# Shaping a minibinder against a plasmid stabilization protein

A tyrosine stood out from one helix of our target, a plasmid stabilization protein, with side chains from two binder helices gathered around it. Nearby lay a hydrophobic stretch of strand and a helical surface dotted with charges. Every structure and every shift in binding described here came from computation, and none was checked by experiment.

Target sequence: MSAKYRLSRRALADPRHIFNHSTERWGEARANLYIQALYETFGKIAAAPDLGVKRQKRAWPFLMIEAQQHFIIYDVTPDAVLILTIQHQRRDIERLIQAMRPDLLQDIAKLSSH

Starting binder, 93 residues: DDFFSEDDFLKVAVEISVRRMLRHYRKKGKLDELMEKLRNSEDKFDVLLEELDKLEKSGEGDFAAKRKVEFMRMLFKWAKKNGYEQDFEELAQ

The two are predicted to dock like this:
């Protein structure tokens, strides 16, 4: 009866994308490490949502935590932790999140209207 | 609607883990044997669990890592318990 989390459609698709890319570059064994790390980290942030960090100098309300060279982007609501997207840490996360912000906010708003 | 549960993620993880095992058996030239066992079994995840135990004992590749093997074992047991079906023929391609 532990932590509750939900995944956005984007966050549910990201593991397959990460797996396929990692398999092409480094082989299946390493790709499976990413999936295991994602699962373990989802459980950790659901149990202790304050483990992630907010970006201090941005008007971005979401939390971030690292798992195996990827950042898990999430938000906390009264009902659940919402896993919004998973992005490789070598990307410009600020620019990427700003580009995705309307979609992410829309997804959160839809959940709140239920 | 727009958000999915842990179970939905576990389905993705099961698919990925099955692909990992099938590719391992393909590389060692034993995929046809494994596929025959899967076709003939009413509980295909029991076949995968048995094969996972064999791989762990033999210490092949990343199957020597207990933490990884326990993760895959958890996934296959979860899939069996929840009656989750896989298209093993498609995944073997």
């Amino acid at each position: 009866m532990s932590a509750k989390y939900r995944l956005s459609r984007r966050a549910l698709a990201d593991p397959r994308h990460i797996f396929n890319h990692s398999t092409e570059r480094w082989g299946e064994a390493r790709a499976n490490l990413y999936i295991q790390a994602l699962y373990e980290t989802f459980g950790k942030i659901a149990a202790a949502p304050d483990l992630g960090v907010k970006r201090q100098k941005r008007a971005w309300p979401f939390l971030m935590i690292e798992a195996q060279q990827h950042f898990i982007i999430y938000d906390v609501t009264p009902d659940a932790v919402l896993i919004l997207t998973i992005q490789h840490q070598r990307r410009d996360i600020e620019r990427l999140i700003q580009a995705m912000r309307p979609d992410l906010l829309q997804d959160i708003a839809k959940l709140s209207s239920h | 609607d727009d958000f999915f549960s842990e179970d939905d993620f576990l389905k993705v993880a099961v698919e990925i883990s099955v692909r990992r095992m099938l590719r391992h058996y393909r590389k060692k030239g034993k995929l046809d044997e494994l596929m025959e066992k899967l076709r003939n079994s009413e509980d295909k995840f029991d076949v995968l669990l048995e094969e996972l135990d064999k791989l762990e004992k033999s210490g092949e590749g990343d199957f020597a890592a207990k933490r990884k093997v326990e993760f895959m074992r958890m996934l296959f047991k979860w899939a069996k318990k929840n009656g989750y079906e896989q298209d093993f023929e498609e995944l073997a391609q």

That tyrosine was the target's Tyr39. Each variant was built on the incumbent, the best design so far, and compared with it. Mutated residues always belong to the binder, and the partners they touched belong to the target.

## 1. Positions 3, 4 and 8

We began with p.Phe3His/p.Phe4His/p.Asp8Trp. In the binder's opening loop, Phe3 lay among Arg6, Leu7, Leu82, Leu84 and Leu111, while Phe4 made a backbone hydrogen bond to Leu7. Asp8 touched Leu12. The variant underperformed badly in silico and had no dependable pose. Polar histidines probably suited this greasy patch poorly, although the tryptophan may have contributed.

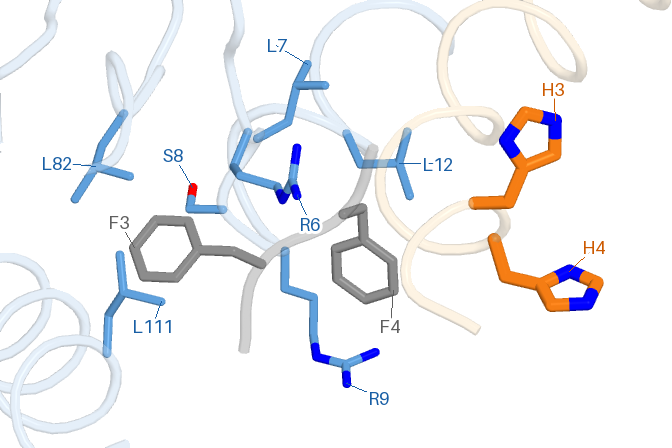
p.Phe3His/p.Phe4His laid onto the incumbent's pose near target Arg6, Leu7 and Leu82, with old side chains gray, new ones orange and target residues blue. Here and below, any dashes link polar atoms that lie close in one sampled model; the text counts only contacts that most of the models share.

## 2. Position 9

On the binder's first helix, p.Phe9Thr replaced a ring nestled among Leu7, Pro15, Ile35, Tyr39 and Phe42. Computed binding went down sharply, and no convincing complex formed. Threonine was presumably too small and polar to fill that pocket.

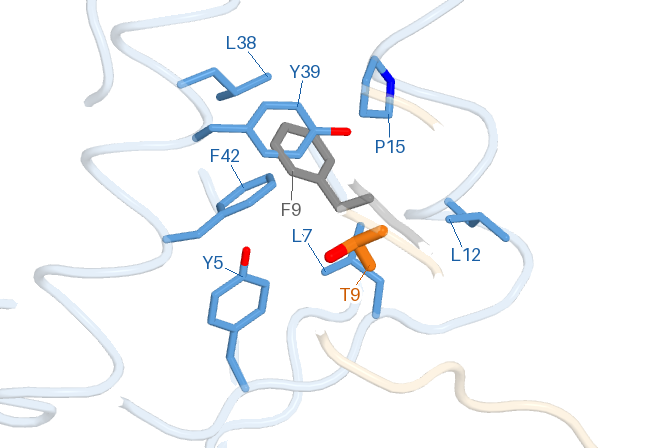
p.Phe9Thr beside target Leu7, Pro15, Tyr39 and Phe42.

## 3. Positions 2, 19 and 67

Next came p.Asp2Glu/p.Arg19Asp/p.Arg67His. Asp2 had paired with Lys110, Arg19 had grazed Glu28, and Arg67 had bonded to Gln36 and Glu40. This combination came out behind in the prediction. Asp19 found Arg16 and His67 leaned on Tyr39, but the salt bridges to Lys110 and Glu40 disappeared, perhaps costing more than was gained.

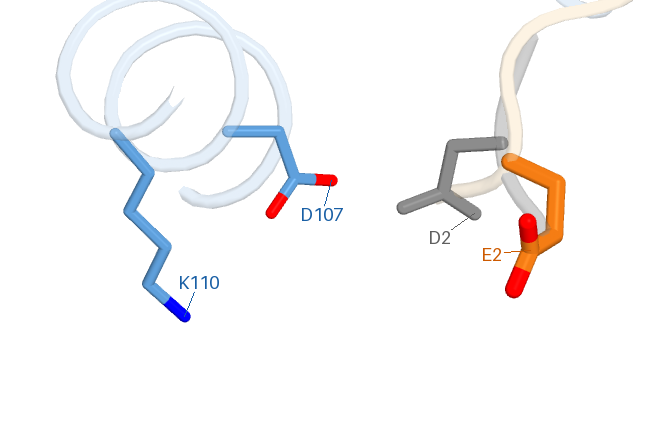
p.Asp2Glu with target Asp107 and Lys110.

## 4. Positions 4, 9 and 23

In p.Phe4Leu/p.Phe9Lys/p.Arg23Lys, the outgoing residues were the ring beside Arg9 and Leu12, the pocket ring, and an arginine paired with Glu28. The variant was predicted to bind far worse, with no reliable placement. Lysine's charge in a hydrophobic pocket was the likeliest cause.

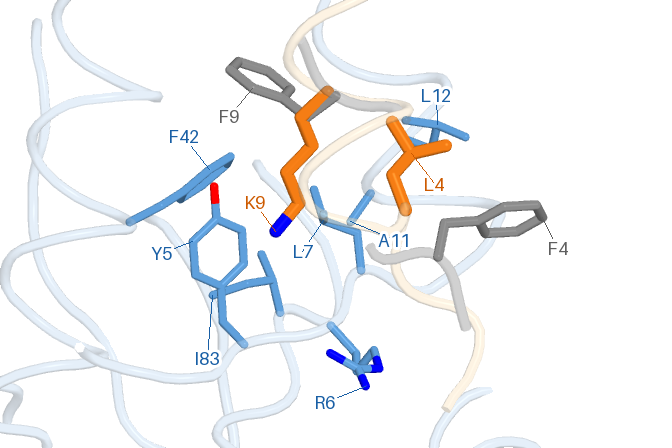
p.Phe9Lys/p.Phe4Leu overlaid on the incumbent's pose near target Leu7, Leu12 and Phe42.

## 5. Position 16

The mutation p.Ile16Gln altered a first-helix residue resting on Phe19 and Ile35. It was predicted to impair binding severely. Glutamine kept Phe19 but lost Ile35, and the binder's Phe4 and Asp8 left Leu12. Isoleucine's nonpolar shape apparently helped seat the helix.

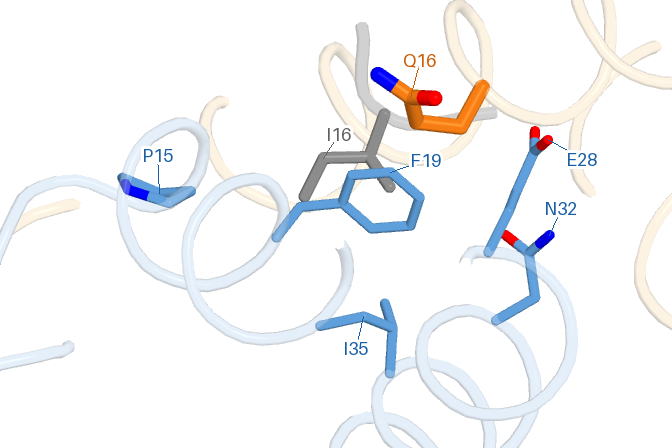
p.Ile16Gln near target Phe19 and Ile35.

## 6. Position 10

With p.Leu10Tyr, an aromatic ring replaced a leucine lying against Tyr39. The design came out far behind in the prediction. The new ring still touched Tyr39, but the binder's Glu6 lost its packing and hydrogen bond there, suggesting crowding.

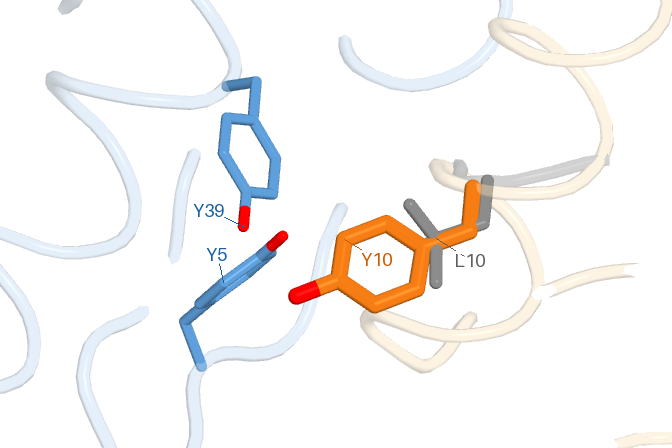
p.Leu10Tyr next to target Tyr5 and Tyr39.

## 7. Positions 3, 64 and 71

Then came p.Phe3Trp/p.Ala64Val/p.Phe71Tyr. Phe3 occupied the leucine-rich patch, Ala64 had no lasting partner, and Phe71, on the fourth helix, met Gln36 and Tyr39. The variant outperformed the incumbent in silico and replaced it.

Trp3 kept most of the old contacts, Tyr71 kept its partners, Val64 stayed uninvolved, and the binder's Phe4 gained packing on Leu7. The broader indole may have covered the patch better, but no mutation could be credited separately.

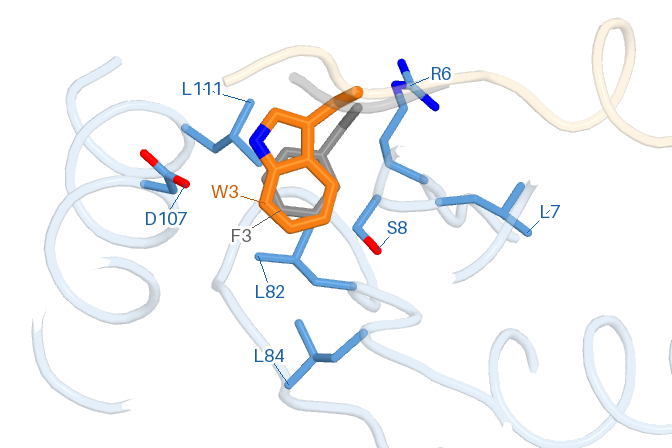
p.Phe3Trp among target Arg6, Leu7, Leu82, Leu84 and Leu111.

## 8. Positions 3 and 74

The pair p.Trp3Gln/p.Met74Ile exchanged that indole and a methionine touching Tyr39. Computed binding fell steeply, leaving the pose uncertain. A flexible amide probably could not substitute for a broad ring among leucines, though isoleucine's share was unknown.

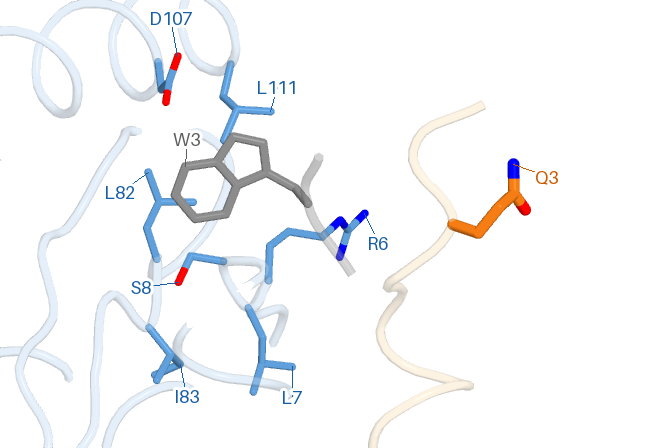
p.Trp3Gln set onto the incumbent's pose near target Arg6, Leu82 and Leu111.

## 9. Position 9

The mutation p.Phe9Leu put an aliphatic side chain where the ring met Leu7, Pro15, Tyr39 and Phe42. It was predicted to bind much worse, and no trustworthy pose emerged. Hydrophobicity alone seemed insufficient; the pocket likely needed phenylalanine's size and flat face.

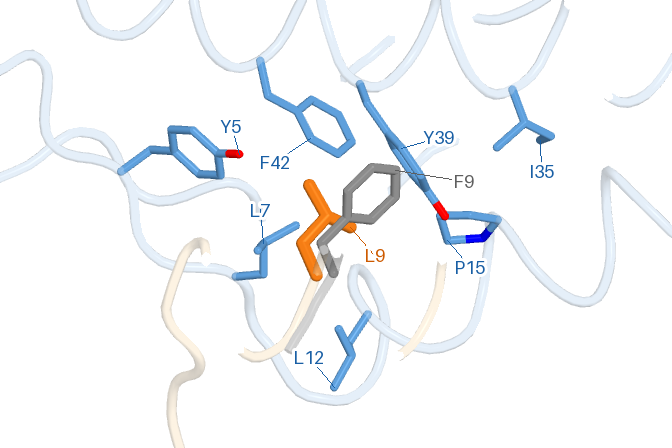
p.Phe9Leu amid target Leu7, Pro15, Tyr39 and Phe42.

## 10. Positions 20 and 27

Farther along the first helix, p.Arg20Ala/p.Lys27Arg changed an arginine lying against Glu28 and Ala29 and a lysine without a steady partner. Computed binding went up, making this the incumbent.

Ala20 packed against Phe19, Glu28 and Asn32, while Arg27 took over the Glu28 salt bridge from the binder's Arg23. The binder's Ile16 also reached Pro15 and Arg16, and its Ser17 hydrogen-bonded to Asn32. Removing bulk may have let the helix settle closer, though the new charge pair could also have helped.

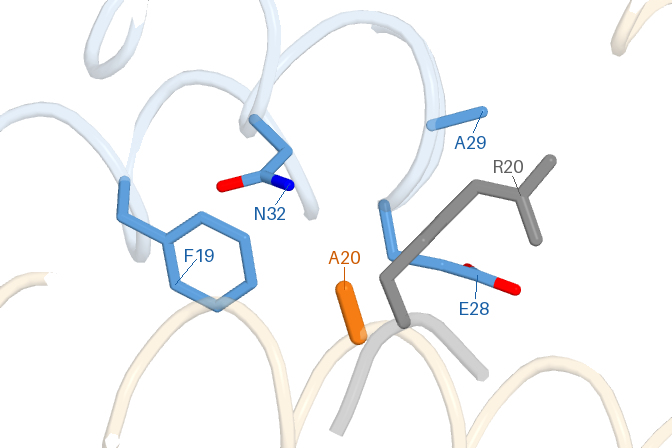
p.Arg20Ala facing target Phe19, Glu28, Ala29 and Asn32.

## 11. Positions 4, 12 and 20

We then saw p.Phe4Tyr/p.Val12Asn/p.Ala20Gly. Phe4 lay along Leu7, Ser8, Arg9 and Leu12, Val12 touched Leu12 and Arg16, and Ala20 sat by Phe19. The variant underperformed in silico. Tyr4 preserved its contacts, whereas Asn12 and Gly20 merely brushed the target. Lost nonpolar packing, and perhaps glycine's loosening of the helix, could explain the decline.

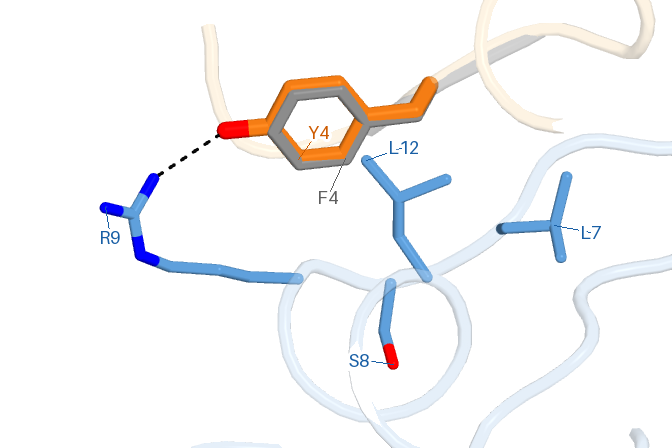
p.Phe4Tyr along target Leu7, Ser8, Arg9 and Leu12.

## 12. Positions 3, 4 and 9

The combination p.Trp3Asn/p.Phe4Trp/p.Phe9Trp changed the rings on the leucine patch, beside Leu12 and in the pocket. It was predicted to impair binding greatly and gave no credible pose. Asparagine may have left the patch bare while the tryptophans overfilled their sites.

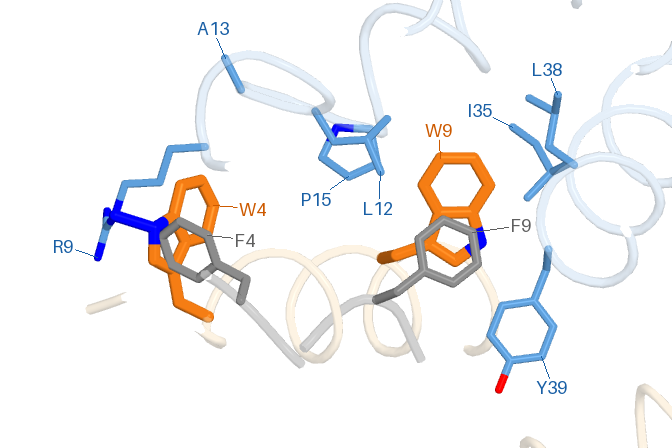
p.Phe9Trp/p.Phe4Trp near target Arg9, Leu12, Pro15 and Tyr39.

## 13. Position 24

The mutation p.His24Tyr concerned a first-helix residue joined to Glu28 by a hydrogen bond involving backbone. It was predicted to improve binding and was carried forward. Tyrosine kept that bond and added packing against Glu28, probably because its larger ring covered more of the glutamate.

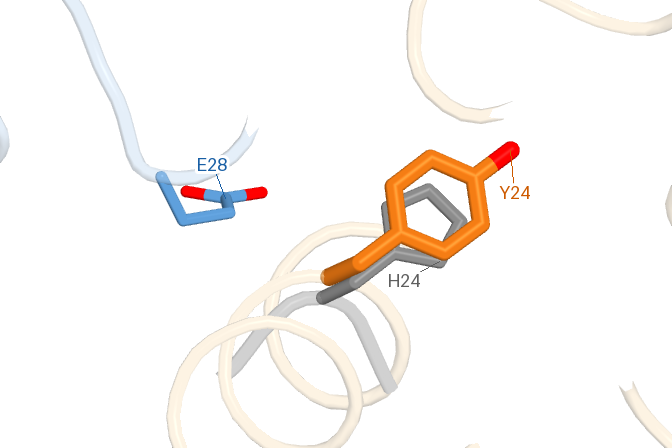
p.His24Tyr beside target Glu28.

## 14. Positions 16 and 27

In p.Ile16Tyr/p.Arg27Gly, the isoleucine had touched Pro15, Arg16, Phe19 and Ile35, and the arginine had paired with Glu28. Computed binding went down. Tyr16 retained only Phe19 and Ile35, and glycine offered no salt bridge. Either loss could have mattered.

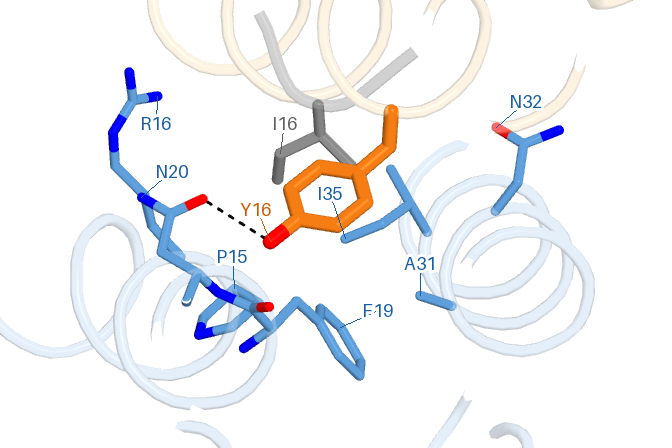
p.Ile16Tyr among target Pro15, Arg16, Phe19 and Ile35.

## 15. Positions 8, 24 and 74

Next, p.Asp8Val/p.Tyr24Lys/p.Met74Val replaced residues touching Leu12, Glu28 and Tyr39, respectively. The variant came out behind in the prediction. Val8 shifted to Pro15, Lys24 found no steady partner despite the nearby acid, and Val74 hardly reached Tyr39. The binder's Glu6 also left Tyr39, so thinner coverage of Tyr39 and Glu28 was a plausible cause.

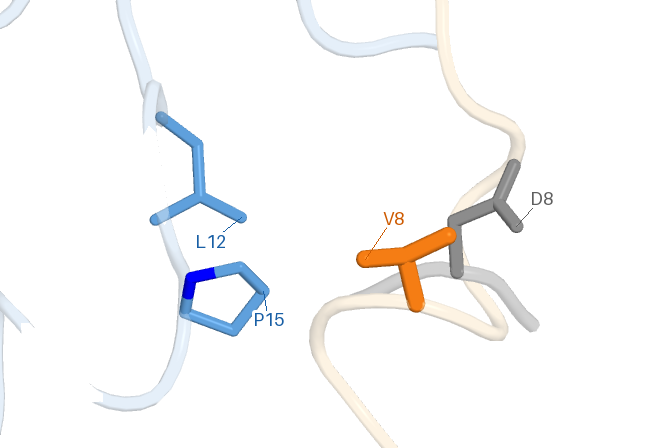
p.Asp8Val with target Leu12 and Pro15.

## 16. Positions 10, 15 and 16

With p.Leu10Ala/p.Glu15Asp/p.Ile16Trp, the changes fell on a Tyr39 contact, a salt bridge to Arg16, and the isoleucine by Phe19. The design was predicted to bind far worse. Ala10 scarcely reached Tyr39, Asp15 lost Arg16, and Trp16 touched only Phe19 and Asn20. The first two seemed too short and the third too bulky.

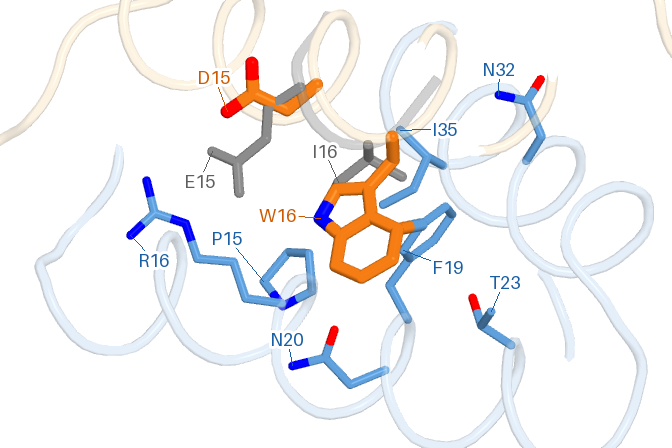
p.Ile16Trp/p.Glu15Asp near target Arg16, Phe19, Asn20 and Ile35.

## 17. Positions 5, 6 and 16

In p.Ser5Glu/p.Glu6Thr/p.Ile16Val, Ser5 had skimmed Leu7, Glu6 had hydrogen-bonded to Tyr39, and Ile16 had spanned Pro15 to Ile35. The variant underperformed by a wide margin in silico. Glu5 gained a salt bridge to Arg6, but Thr6 lost Tyr39 and Val16 lost Pro15 and Arg16. The added charge pair apparently could not compensate for the shorter side chains.

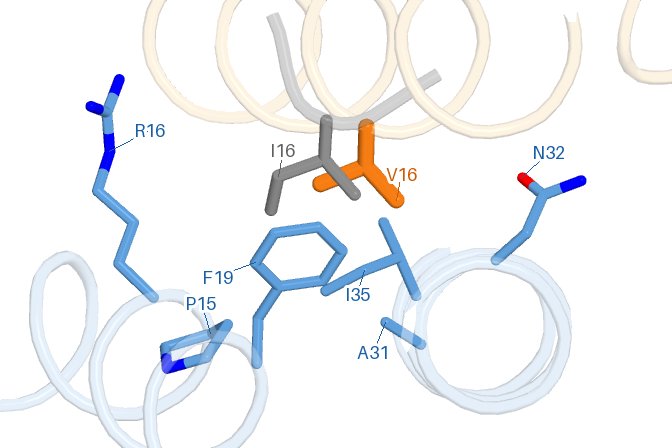
p.Ile16Val near target Pro15, Phe19, Asn32 and Ile35.

## 18. Positions 3, 4 and 23

The set p.Trp3Leu/p.Phe4Asp/p.Arg23Ser removed both loop rings from the surface around Leu7, plus an arginine resting on Thr23 and Glu28. Computed binding dropped heavily. Leu3 made only a backbone hydrogen bond with Arg6, Asp4 had no stable contact, and Ser23 retained just Glu28. Without its rings, the loop probably lost its grip.

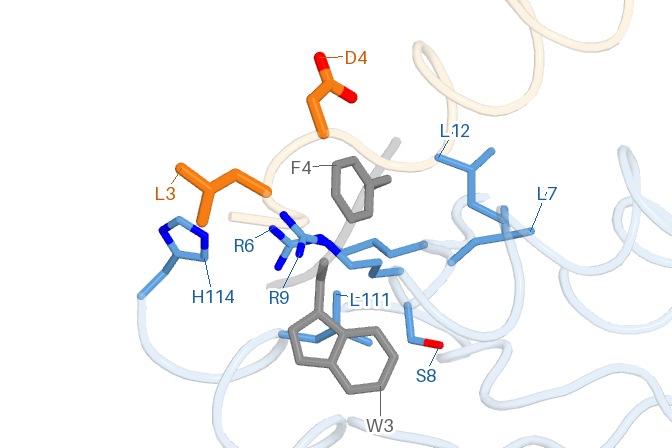
p.Trp3Leu/p.Phe4Asp by target Arg6, Leu7, Arg9 and Leu12.

## 19. Positions 2 and 3

The pair p.Asp2Tyr/p.Trp3Ile replaced an acid uncomfortably near Asp107 and the indole on the leucine patch. It was predicted to bind worse. Tyr2 removed the like-charge pairing, packed on Lys110 and made a backbone hydrogen bond with Arg9, but Ile3 lost Leu7, Ser8 and Leu84. Reduced coverage of the patch likely outweighed those gains.

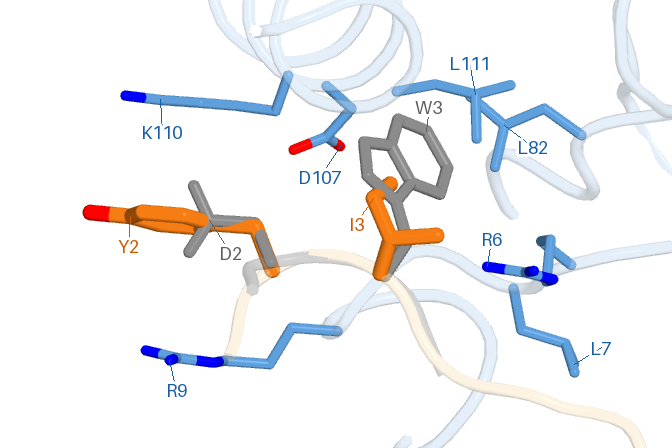
p.Trp3Ile/p.Asp2Tyr near target Arg6, Leu82, Asp107 and Lys110.

## What this target asked of a binder

The overall best was variant 13, carrying p.Phe3Trp/p.Arg20Ala/p.His24Tyr/p.Lys27Arg/p.Ala64Val/p.Phe71Tyr. It was predicted to bind far better than the start, with a confidently modelled interface.

Final binder: DDWFSEDDFLKVAVEISVRAMLRYYRRKGKLDELMEKLRNSEDKFDVLLEELDKLEKSGEGDFVAKRKVEYMRMLFKWAKKNGYEQDFEELAQ

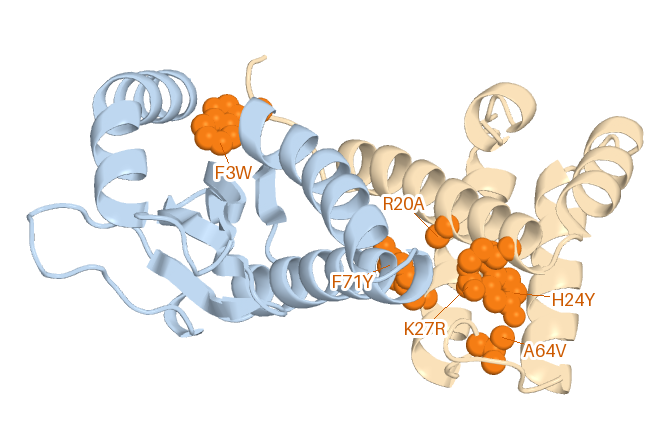
The final complex, with the target pale blue, the binder pale orange and side chains differing from the start as orange spheres.

The predictions favored aromatic anchors on the binder: a broad ring at position 3 for the leucine patch, a ring at 4 beside Leu7, and specifically phenylalanine at 9. Isoleucine suited position 16, against the target's Phe19 and Ile35. Around the target's Tyr39, the favored arrangement used the binder's Glu6, Leu10, Tyr71 and Met74.

Toward the target's Glu28, the predictions favored tyrosine at binder position 24 and, tested together, a small alanine at 20 with arginine at 27. The best design also kept long charged side chains, Glu15 and Arg67, reaching the target's Arg16 and Glu40. What the predictions disfavored were polar or smaller replacements for the anchors, extra bulk at positions 10 and 16, and new salt bridges that came with lost hydrophobic packing.